# Side-chain changes in a nanobody against an Aminivibrio MoaD/ThiS family protein

The binder covers a surface of an Aminivibrio MoaD/ThiS family protein where strands bearing hydrophobic side chains meet neighbouring loops and the C-terminal tail. All structures and outcomes here are computational predictions, and none comes from an experiment.

Target sequence: MQYTVRFFGVLAMNLGVTSGEAVVLELPENPVYGDVLDGIRERFAGHIPPSMWDEEAGCLHRGILAFGADGKFLARNRDLPLPGGGEVRFHLPLSGG

Starting nanobody: QVQLAESGGGLVQPGGSLRLSCSASGGFDIIQYVGWYRQAPGKQRELVASILLKEGGITNYADSVKGRFTISRDNVEKRVYLEMNNLKPEDTAVYYCNAVIDGDQYWGQGTQVTVSS

Predicted complex (target, then binder):
Amino acid sequence: MQYTVRFFGVLAMNLGVTSGEAVVLELPENPVYGDVLDGIRERFAGHIPPSMWDEEAGCLHRGILAFGADGKFLARNRDLPLPGGGEVRFHLPLSGG
Amino acid sequence: QVQLAESGGGLVQPGGSLRLSCSASGGFDIIQYVGWYRQAPGKQRELVASILLKEGGITNYADSVKGRFTISRDNVEKRVYLEMNNLKPEDTAVYYCNAVIDGDQYWGQGTQVTVSS
Repeated sequence: MQYTVRFFGVLAMNLGVTSGEAVVLELPENPVYGDVLDGIRERFAGHIPPSMWDEEAGCLHRGILAFGADGKFLARNRDLPLPGGGEVRFHLPLSGG
Repeated sequence: QVQLAESGGGLVQPGGSLRLSCSASGGFDIIQYVGWYRQAPGKQRELVASILLKEGGITNYADSVKGRFTISRDNVEKRVYLEMNNLKPEDTAVYYCNAVIDGDQYWGQGTQVTVSS
């Protein structure tokens, strides 16, 4: 199935996409958050900076925050159900808020 | 360890207003996200409003509260507020503050809001 993710700010620049650009992933049926993470890794294979990935957890680095379009925070747990709003959004918060 | 405290709950008539407050012991300046959740008896806990404190203060609201509730932060008093206007009986619930610091979640004990004649 197709699923949309978006990357914002410097995180988007590091991945070579425009901030807020829809990135469409091909996922298994009935996906969970881990499938989204695997899809991201496949989509950017060979181009993900090592600092963005946590190999032990199988997730993005803990400094990268994930939210649904509904505003729900997604913890770094690969088994989470996907949030409402049909997409996941990723931010790398900067100091100065 | 960061501890969250909610305040501002109470009993109010339909159409009334309340302002909930969330404070953090020893950690407000490093909070990345605050979500206000509520749980009515027999129901699942649901997200009501959220604010992403570090990315320009992006806010989100549940459809059931849009136009009536406002989430905000006060950097001087070091609090996150939920202003609730035009309250309805269906808003009756325990309201919880959820904060994220360095990728970890923290929850308060909850504050009761009751909307009844």

Numbering is sequential along each chain and follows no antibody scheme. Target residues are always identified as such; all others are the binder's.

The target presents Leu65, Phe67 and His91 on strands, and Arg62, the Ala69 to Phe73 stretch and Pro93 on loops. The starting binder meets them with its three binding loops, CDR1, CDR2 and CDR3, and with framework residues Leu47 and Asn60. Each round modifies the running best, initially this starting design.

## Round 1: Tyr33 to Thr, Leu53 to Asn, Asp102 to Tyr, Gln105 to Val

Applied to this binder, these changes are predicted to be highly detrimental to binding. In the starting design, Tyr33 in CDR1 lies against target Phe67 and Phe73 and hydrogen-bonds to the target's Gly71 backbone. In CDR3, Asp102 forms a salt bridge with target Arg62, and Gln105 touches target Phe73. Leu53 has no regular partner. The variant cannot be placed reliably, so lost aromatic bulk and lost charge are only possible causes. It is discarded.

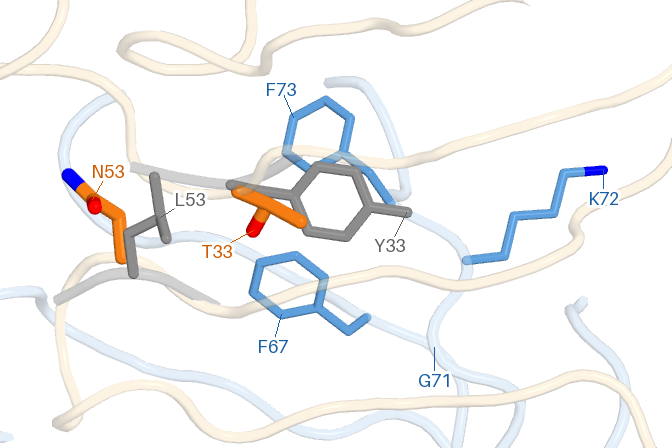
Tyr33 to Thr and Leu53 to Asn, overlaid on the earlier pose near target Phe67, Gly71 and Phe73, with old side chains gray, new ones orange and target residues blue. Only one of the repeated predictions is pictured each time, with dashes for its possible hydrogen bonds; only those that persist from model to model count as bonds in the text.

## Round 2: Tyr33 to Asn, Ser50 to Ile, Ile58 to Leu, Asp102 to Ser

Relative to the running best, this set makes the predicted interaction much weaker. Besides removing the Tyr33 ring and the Asp102 charge, it replaces Ser50 in CDR2, which hydrogen-bonds to the target's Gly71 backbone, with a side chain unable to do so. Ile58 only grazes target His91. No dependable binding orientation emerges, and the starting design is kept.

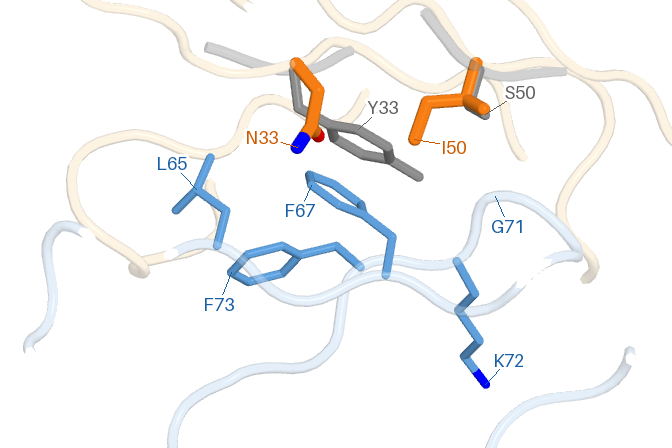
Tyr33 to Asn and Ser50 to Ile, overlaid on the earlier pose near target Phe67, Gly71 and Phe73.

## Round 3: Gly103 to Gln

As long as Gly103 to Gln is included, the binder is expected to outbind the running best. This CDR3 glycine only skims target Arg62, Leu65 and Phe73. Glutamine hydrogen-bonds to the backbone of target Arg62 and Ile64 and rests against target Arg62 and Arg76. Its long, amide-tipped side chain probably reaches polar groups that glycine leaves unused. The change is carried forward.

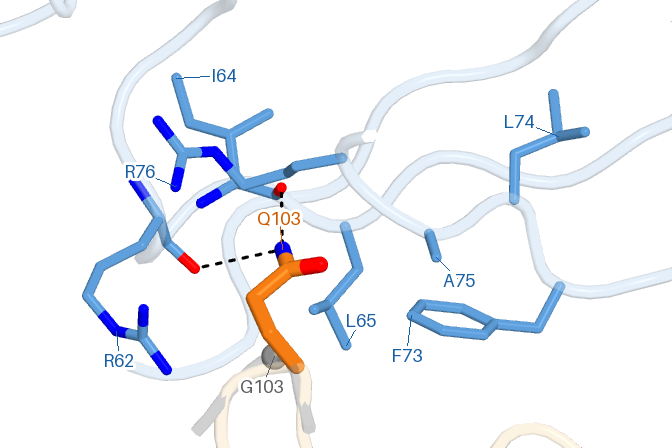
Gly103 to Gln, with target Arg62, Ile64, Leu65, Phe73 and Arg76.

## Round 4: Gln32 to Lys

Carrying Gln32 to Lys, the binder is predicted to bind more weakly than the running best. Both side chains at this CDR1 position lie against target Leu65 and Pro93, so the contacts do not explain the loss. A positive charge may sit poorly beside these nonpolar residues. Gln32 stays.

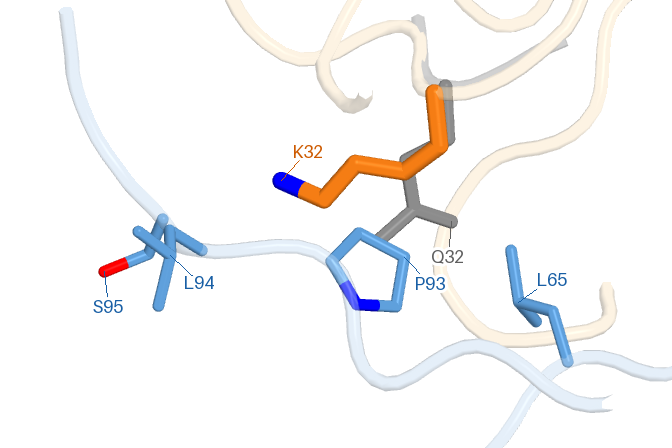
Gln32 to Lys, with target Leu65, Pro93, Leu94 and Ser95.

## Round 5: Lys54 to Met

Under the Lys54 to Met variant, the modelled interaction is favoured. Lysine at this CDR2 position engages target Pro93 alone, whereas methionine also reaches target Leu65 and His91. Methionine keeps a long, flexible chain but drops the charge, which plausibly lets it settle onto this largely nonpolar patch. Met54 joins Gln103 in the running best.

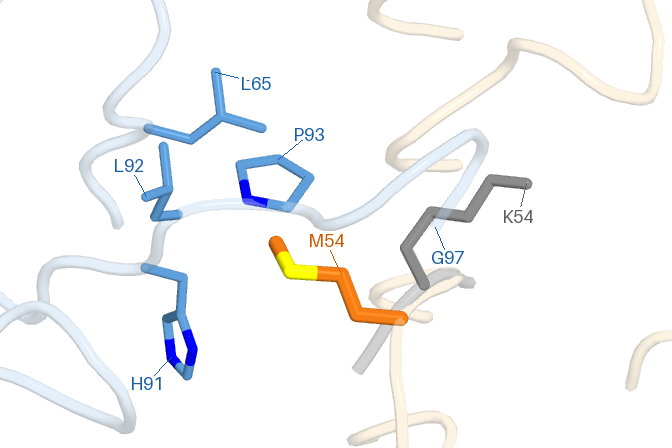
Lys54 to Met, with target Leu65, His91, Leu92 and Pro93.

## Round 6: Asp29 to Leu, Gln32 to Phe, Met54 to Ile, Gln105 to Gly

The predicted verdict for this variant is an impaired binder. Position 29 stays clear of the target, and Phe32 keeps the partners of Gln32. The shorter Ile54 only brushes the patch that methionine covers, while Gly105 nearly loses target Phe73. Val100 gains contact with target Leu65 and Gln103 with target Gly63, but the hydrogen bonds from Asp102 and Gln103 to the target backbone disappear. These losses may together outweigh the gains, and the set is dropped.

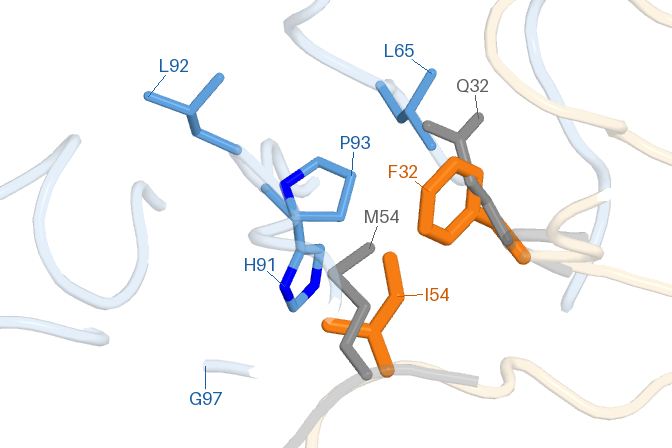
Met54 to Ile and Gln32 to Phe, with target Leu65, His91 and Pro93.

## Round 7: Tyr33 to Val, Ser50 to Arg, Ile58 to Arg, Asp102 to Arg

Applied together, these changes are predicted to harm binding severely. Valine lacks the ring and hydroxyl of Tyr33, Arg50 may crowd the target's Gly71 loop, and Arg102 could repel target Arg62. Arg58 adds further charge near target His91. The modelled complex is too uncertain to separate these possibilities, and none of the changes is kept.

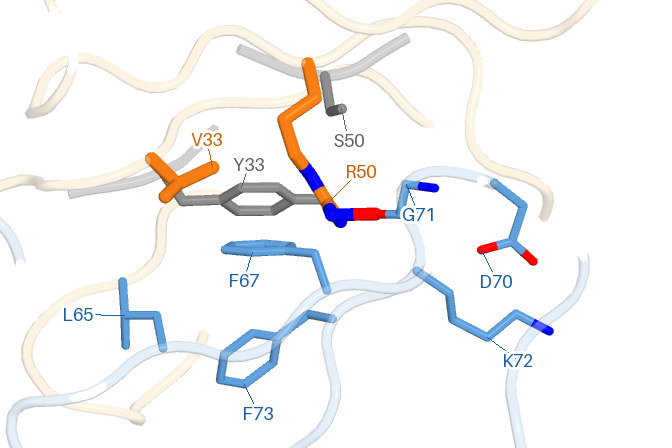
Tyr33 to Val and Ser50 to Arg, with target Phe67, Asp70, Gly71 and Phe73.

## Round 8: Asp29 to Leu, Ser50 to Ile, Met54 to Ser, Asp104 to Pro

Relative to the running best, this combination makes the computed interaction far weaker. It removes the Ser50 hydroxyl and the nonpolar reach of Met54. Asp29 is away from the target and Asp104 now only skirts target Arg62, although proline could reshape CDR3. The variant has no trustworthy placement to show which change matters, and it is set aside.

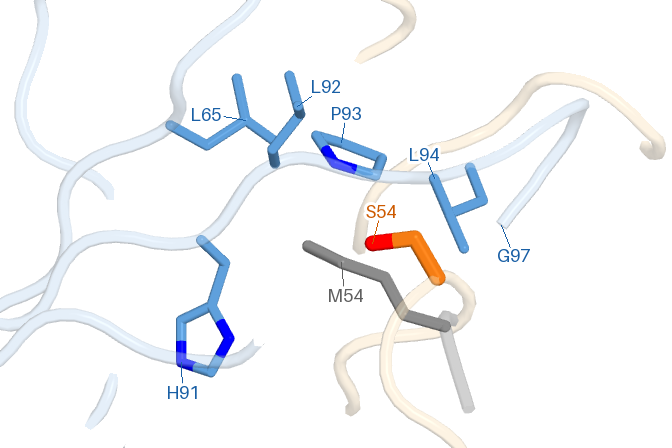
Met54 to Ser, overlaid on the earlier pose near target Leu65, His91 and Pro93.

## Round 9: Tyr33 to Leu

With Tyr33 to Leu included, the binder is expected to underperform the running best by a wide margin. Leucine still touches target Phe73 but loses target Phe67 and the hydrogen bond to target Gly71. Neighbouring Gln32 also lets go of target Leu65. This isolated change suggests that hydrophobicity alone is insufficient here: tyrosine spans both phenylalanines while offering a hydroxyl to the backbone. Tyr33 is retained.

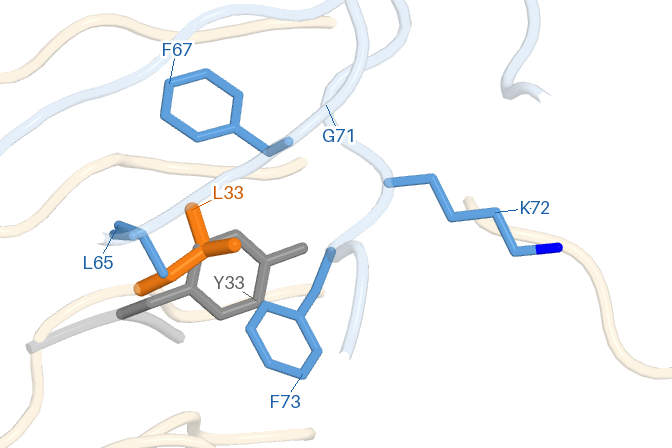
Tyr33 to Leu, with target Leu65, Phe67, Gly71 and Phe73.

## Round 10: Ile30 to Leu, Tyr33 to Ile, Leu52 to Gln, Val100 to Ser

Carrying these changes, the binder is predicted to be far weaker than the running best. Ile30 has no lasting target contact, but Leu52 in CDR2 covers target Phe67 and His91, and Val100 in CDR3 covers target Phe73. Making both polar while removing Tyr33 plausibly strips the target's aromatic residues of their nonpolar partners. The variant's position on the target is unresolved, and it is not kept.

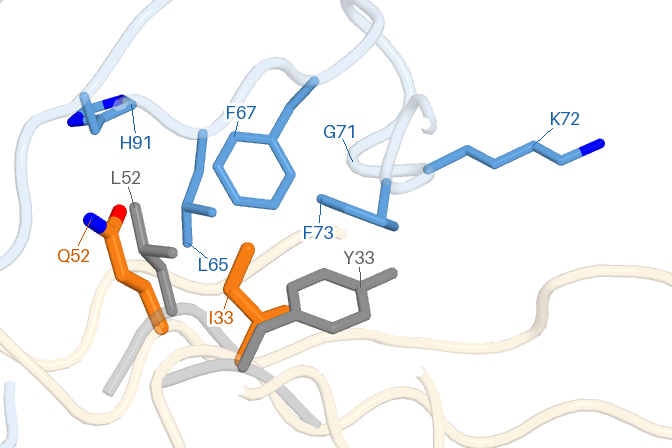
Tyr33 to Ile and Leu52 to Gln, overlaid on the earlier pose near target Phe67, Phe73 and His91.

## Round 11: Ser50 to Thr, Leu53 to Gln, Ile58 to Thr, Asp104 to Pro

Under this variant, the modelled interaction is strongly disfavoured. Thr50 touches target Gly71 without forming serine's hydrogen bond, perhaps because its extra methyl group misdirects the hydroxyl. Positions 53, 58 and 104 lose faint contacts with target Gly97, His91 and Arg62, respectively, and Asp102 loses its backbone hydrogen bond to target Arg62. The lost hydrogen bonds may matter most, but no change is isolated. The running best stands.

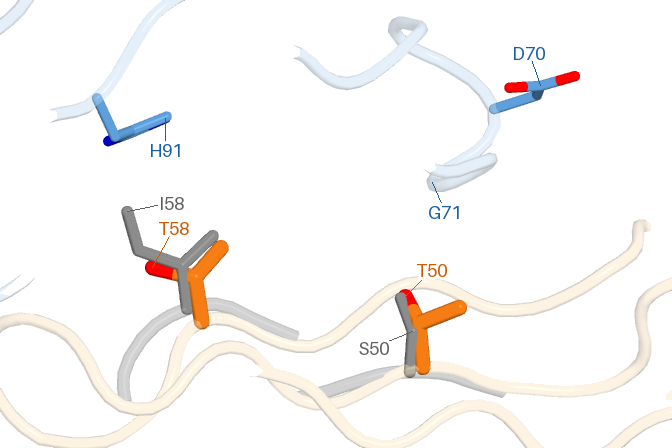
Ser50 to Thr and Ile58 to Thr, with target Asp70, Gly71 and His91.

## Round 12: Leu52 to Ile

For Leu52 to Ile, the predicted verdict is a roughly equivalent binder. Isoleucine meets target Phe67 and His91 just as leucine does, suggesting that this site accepts either branching pattern in a nonpolar side chain of this size. The running best keeps Leu52.

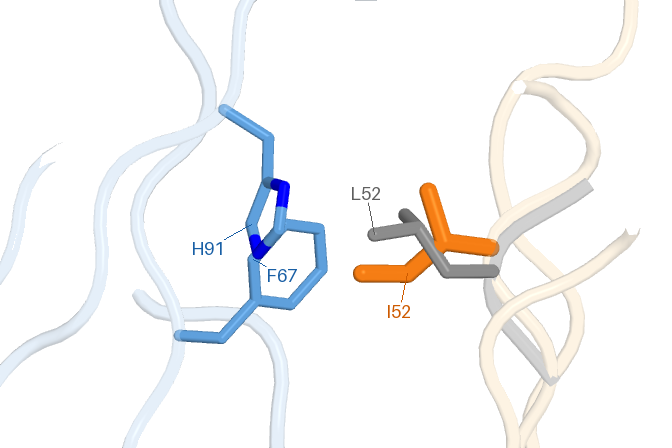
Leu52 to Ile, with target Phe67 and His91.

## Round 13: Ile58 to Phe

Applied to this binder, Ile58 to Phe is predicted to be about neutral for binding. Where isoleucine in CDR2 only grazes target His91, the larger ring lies against both His91 and Phe8 of the target. The added contact brings no clear benefit, possibly because it is peripheral, and the change is not adopted.

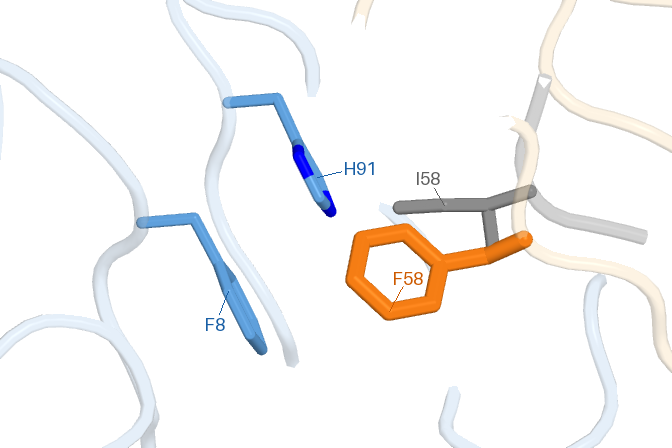
Ile58 to Phe, with target Phe8 and His91.

## Round 14: Ile58 to Met

Relative to the running best, Ile58 to Met makes the predicted interaction neither clearly stronger nor weaker. Methionine, like isoleucine, makes only glancing contact with target His91. The position appears tolerant of different nonpolar shapes, and Ile58 remains.

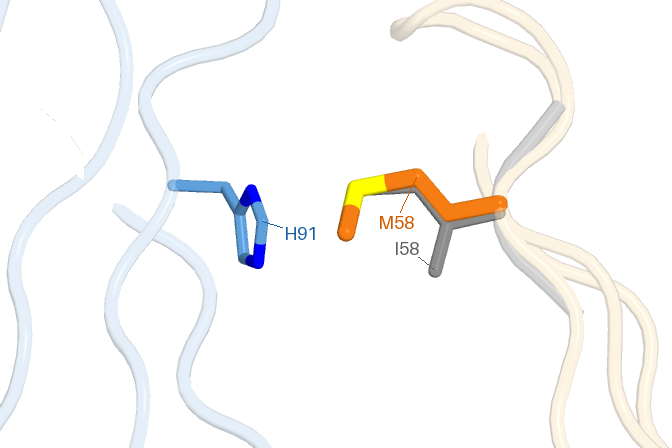
Ile58 to Met, with target His91.

## Round 15: Leu52 to Ile, Gly56 to Glu, Gly57 to Asp, Gln105 to Glu

As long as these changes are included, the binder is expected to outbind the running best. Ile52 keeps target Phe67 but loses target His91, Glu105 keeps target Phe73, and CDR2 positions 56 and 57 remain without persistent partners. Met54 gains target Leu92, while Asp102 loses its backbone hydrogen bond to target Arg62.

These contacts do not readily explain the improvement. The added negative charge may complement target Arg62, Lys72 and Arg76 at a distance, or replacing the glycines may stiffen CDR2. Ile52 alone was about neutral and the others are not tested singly, so none can be credited. All four are carried forward.

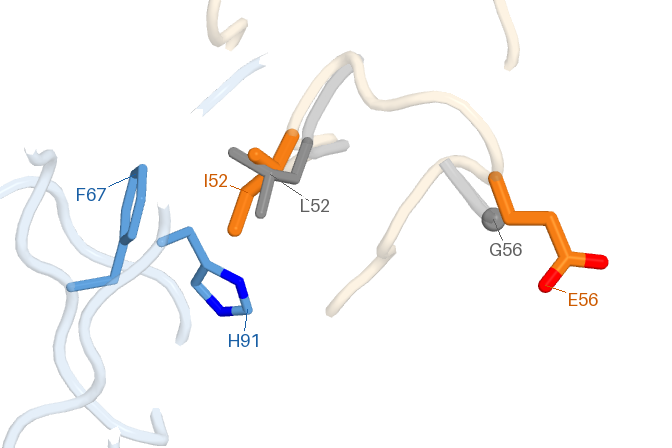
Leu52 to Ile and Gly56 to Glu, with target Phe67 and His91.

## Round 16: Ile30 to Val

Carrying Ile30 to Val, the binder is predicted to differ little from the running best. Isoleucine in CDR1 just reaches target Ser95, whereas valine nestles against target Ser95 and Gly96. This tail may be too flexible for closer contact to count for much. Ile30 is kept.

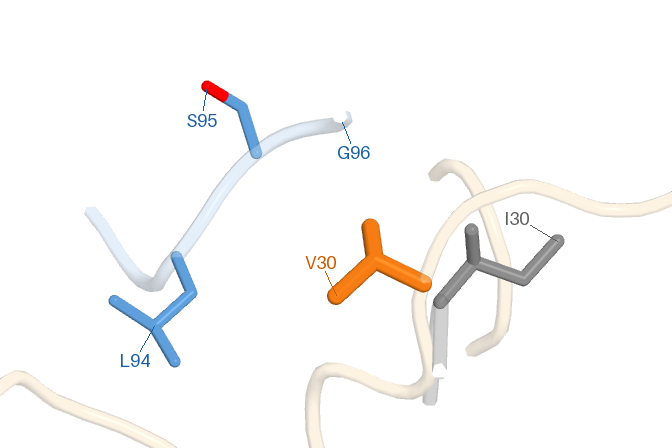
Ile30 to Val, with target Leu94, Ser95 and Gly96.

## Round 17: Asp29 to Thr, Gln32 to Tyr, Met54 to Glu, Glu105 to Tyr

Under this variant, the computed interaction is heavily disfavoured. Glu54 puts a charge where methionine lies against target Leu92 and Pro93, a plausible mismatch. Bulky tyrosines also replace Gln32 beside target Pro93 and Glu105 beside target Phe73, while Asp29 has no regular partner to lose. Without a credible bound arrangement, the cause remains open. The set is discarded.

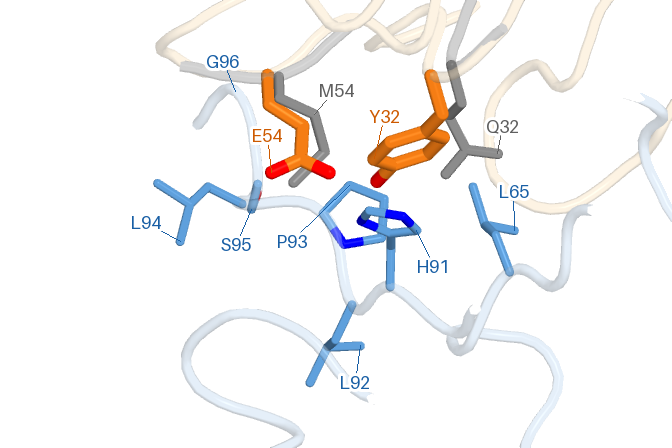
Gln32 to Tyr and Met54 to Glu, with target Leu65, Leu92 and Pro93.

## The final design

The overall best is the round 15 design, which carries Ile52, Met54, Glu56, Asp57, Gln103 and Glu105. It is predicted to bind far better than the starting design, and its interface is modelled with confidence.

Final sequence: QVQLAESGGGLVQPGGSLRLSCSASGGFDIIQYVGWYRQAPGKQRELVASIILMEEDITNYADSVKGRFTISRDNVEKRVYLEMNNLKPEDTAVYYCNAVIDQDEYWGQGTQVTVSS

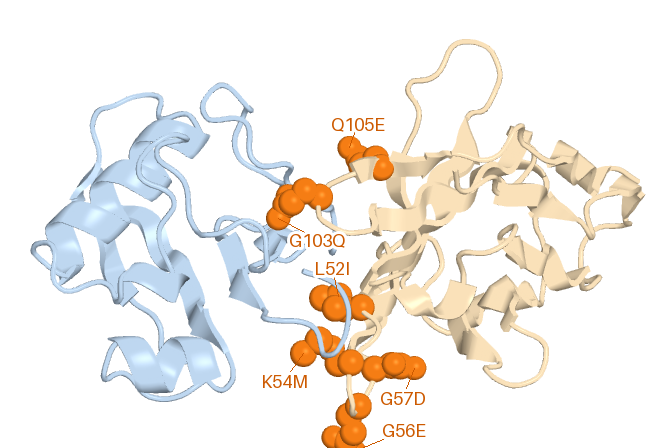
The whole final complex, with the target pale blue, the binder pale orange and side chains that differ from the start as orange spheres.

## What this target wants from a binder

The predictions favour tyrosine at position 33, bridging target Phe67 and Phe73 and hydrogen-bonding to the target's Gly71 backbone. Nonpolar Ile52 or Leu52, together with Val100, covers the same rings. Ser50 also bonds to target Gly71, while Leu47 and Asn60 flank that loop. Every variant replacing Ser50 fares much worse, though always alongside other changes.

At position 54, the predictions favour long, uncharged methionine against target Leu92 and Pro93. At 103 they favour glutamine over glycine beside target Arg62, although its early hydrogen bonds are not evident in the final model. Gln32 meets target Pro93 and Glu105 meets target Phe73. Acidic residues at 56, 57 and 105 are supported only as a group, together with Ile52.

The predictions argue against replacing Tyr33 or placing lysine at 32 and, less directly, against short or acidic side chains at 54 and proline at 104. Extra contact at positions 30 and 58 offers little predicted gain.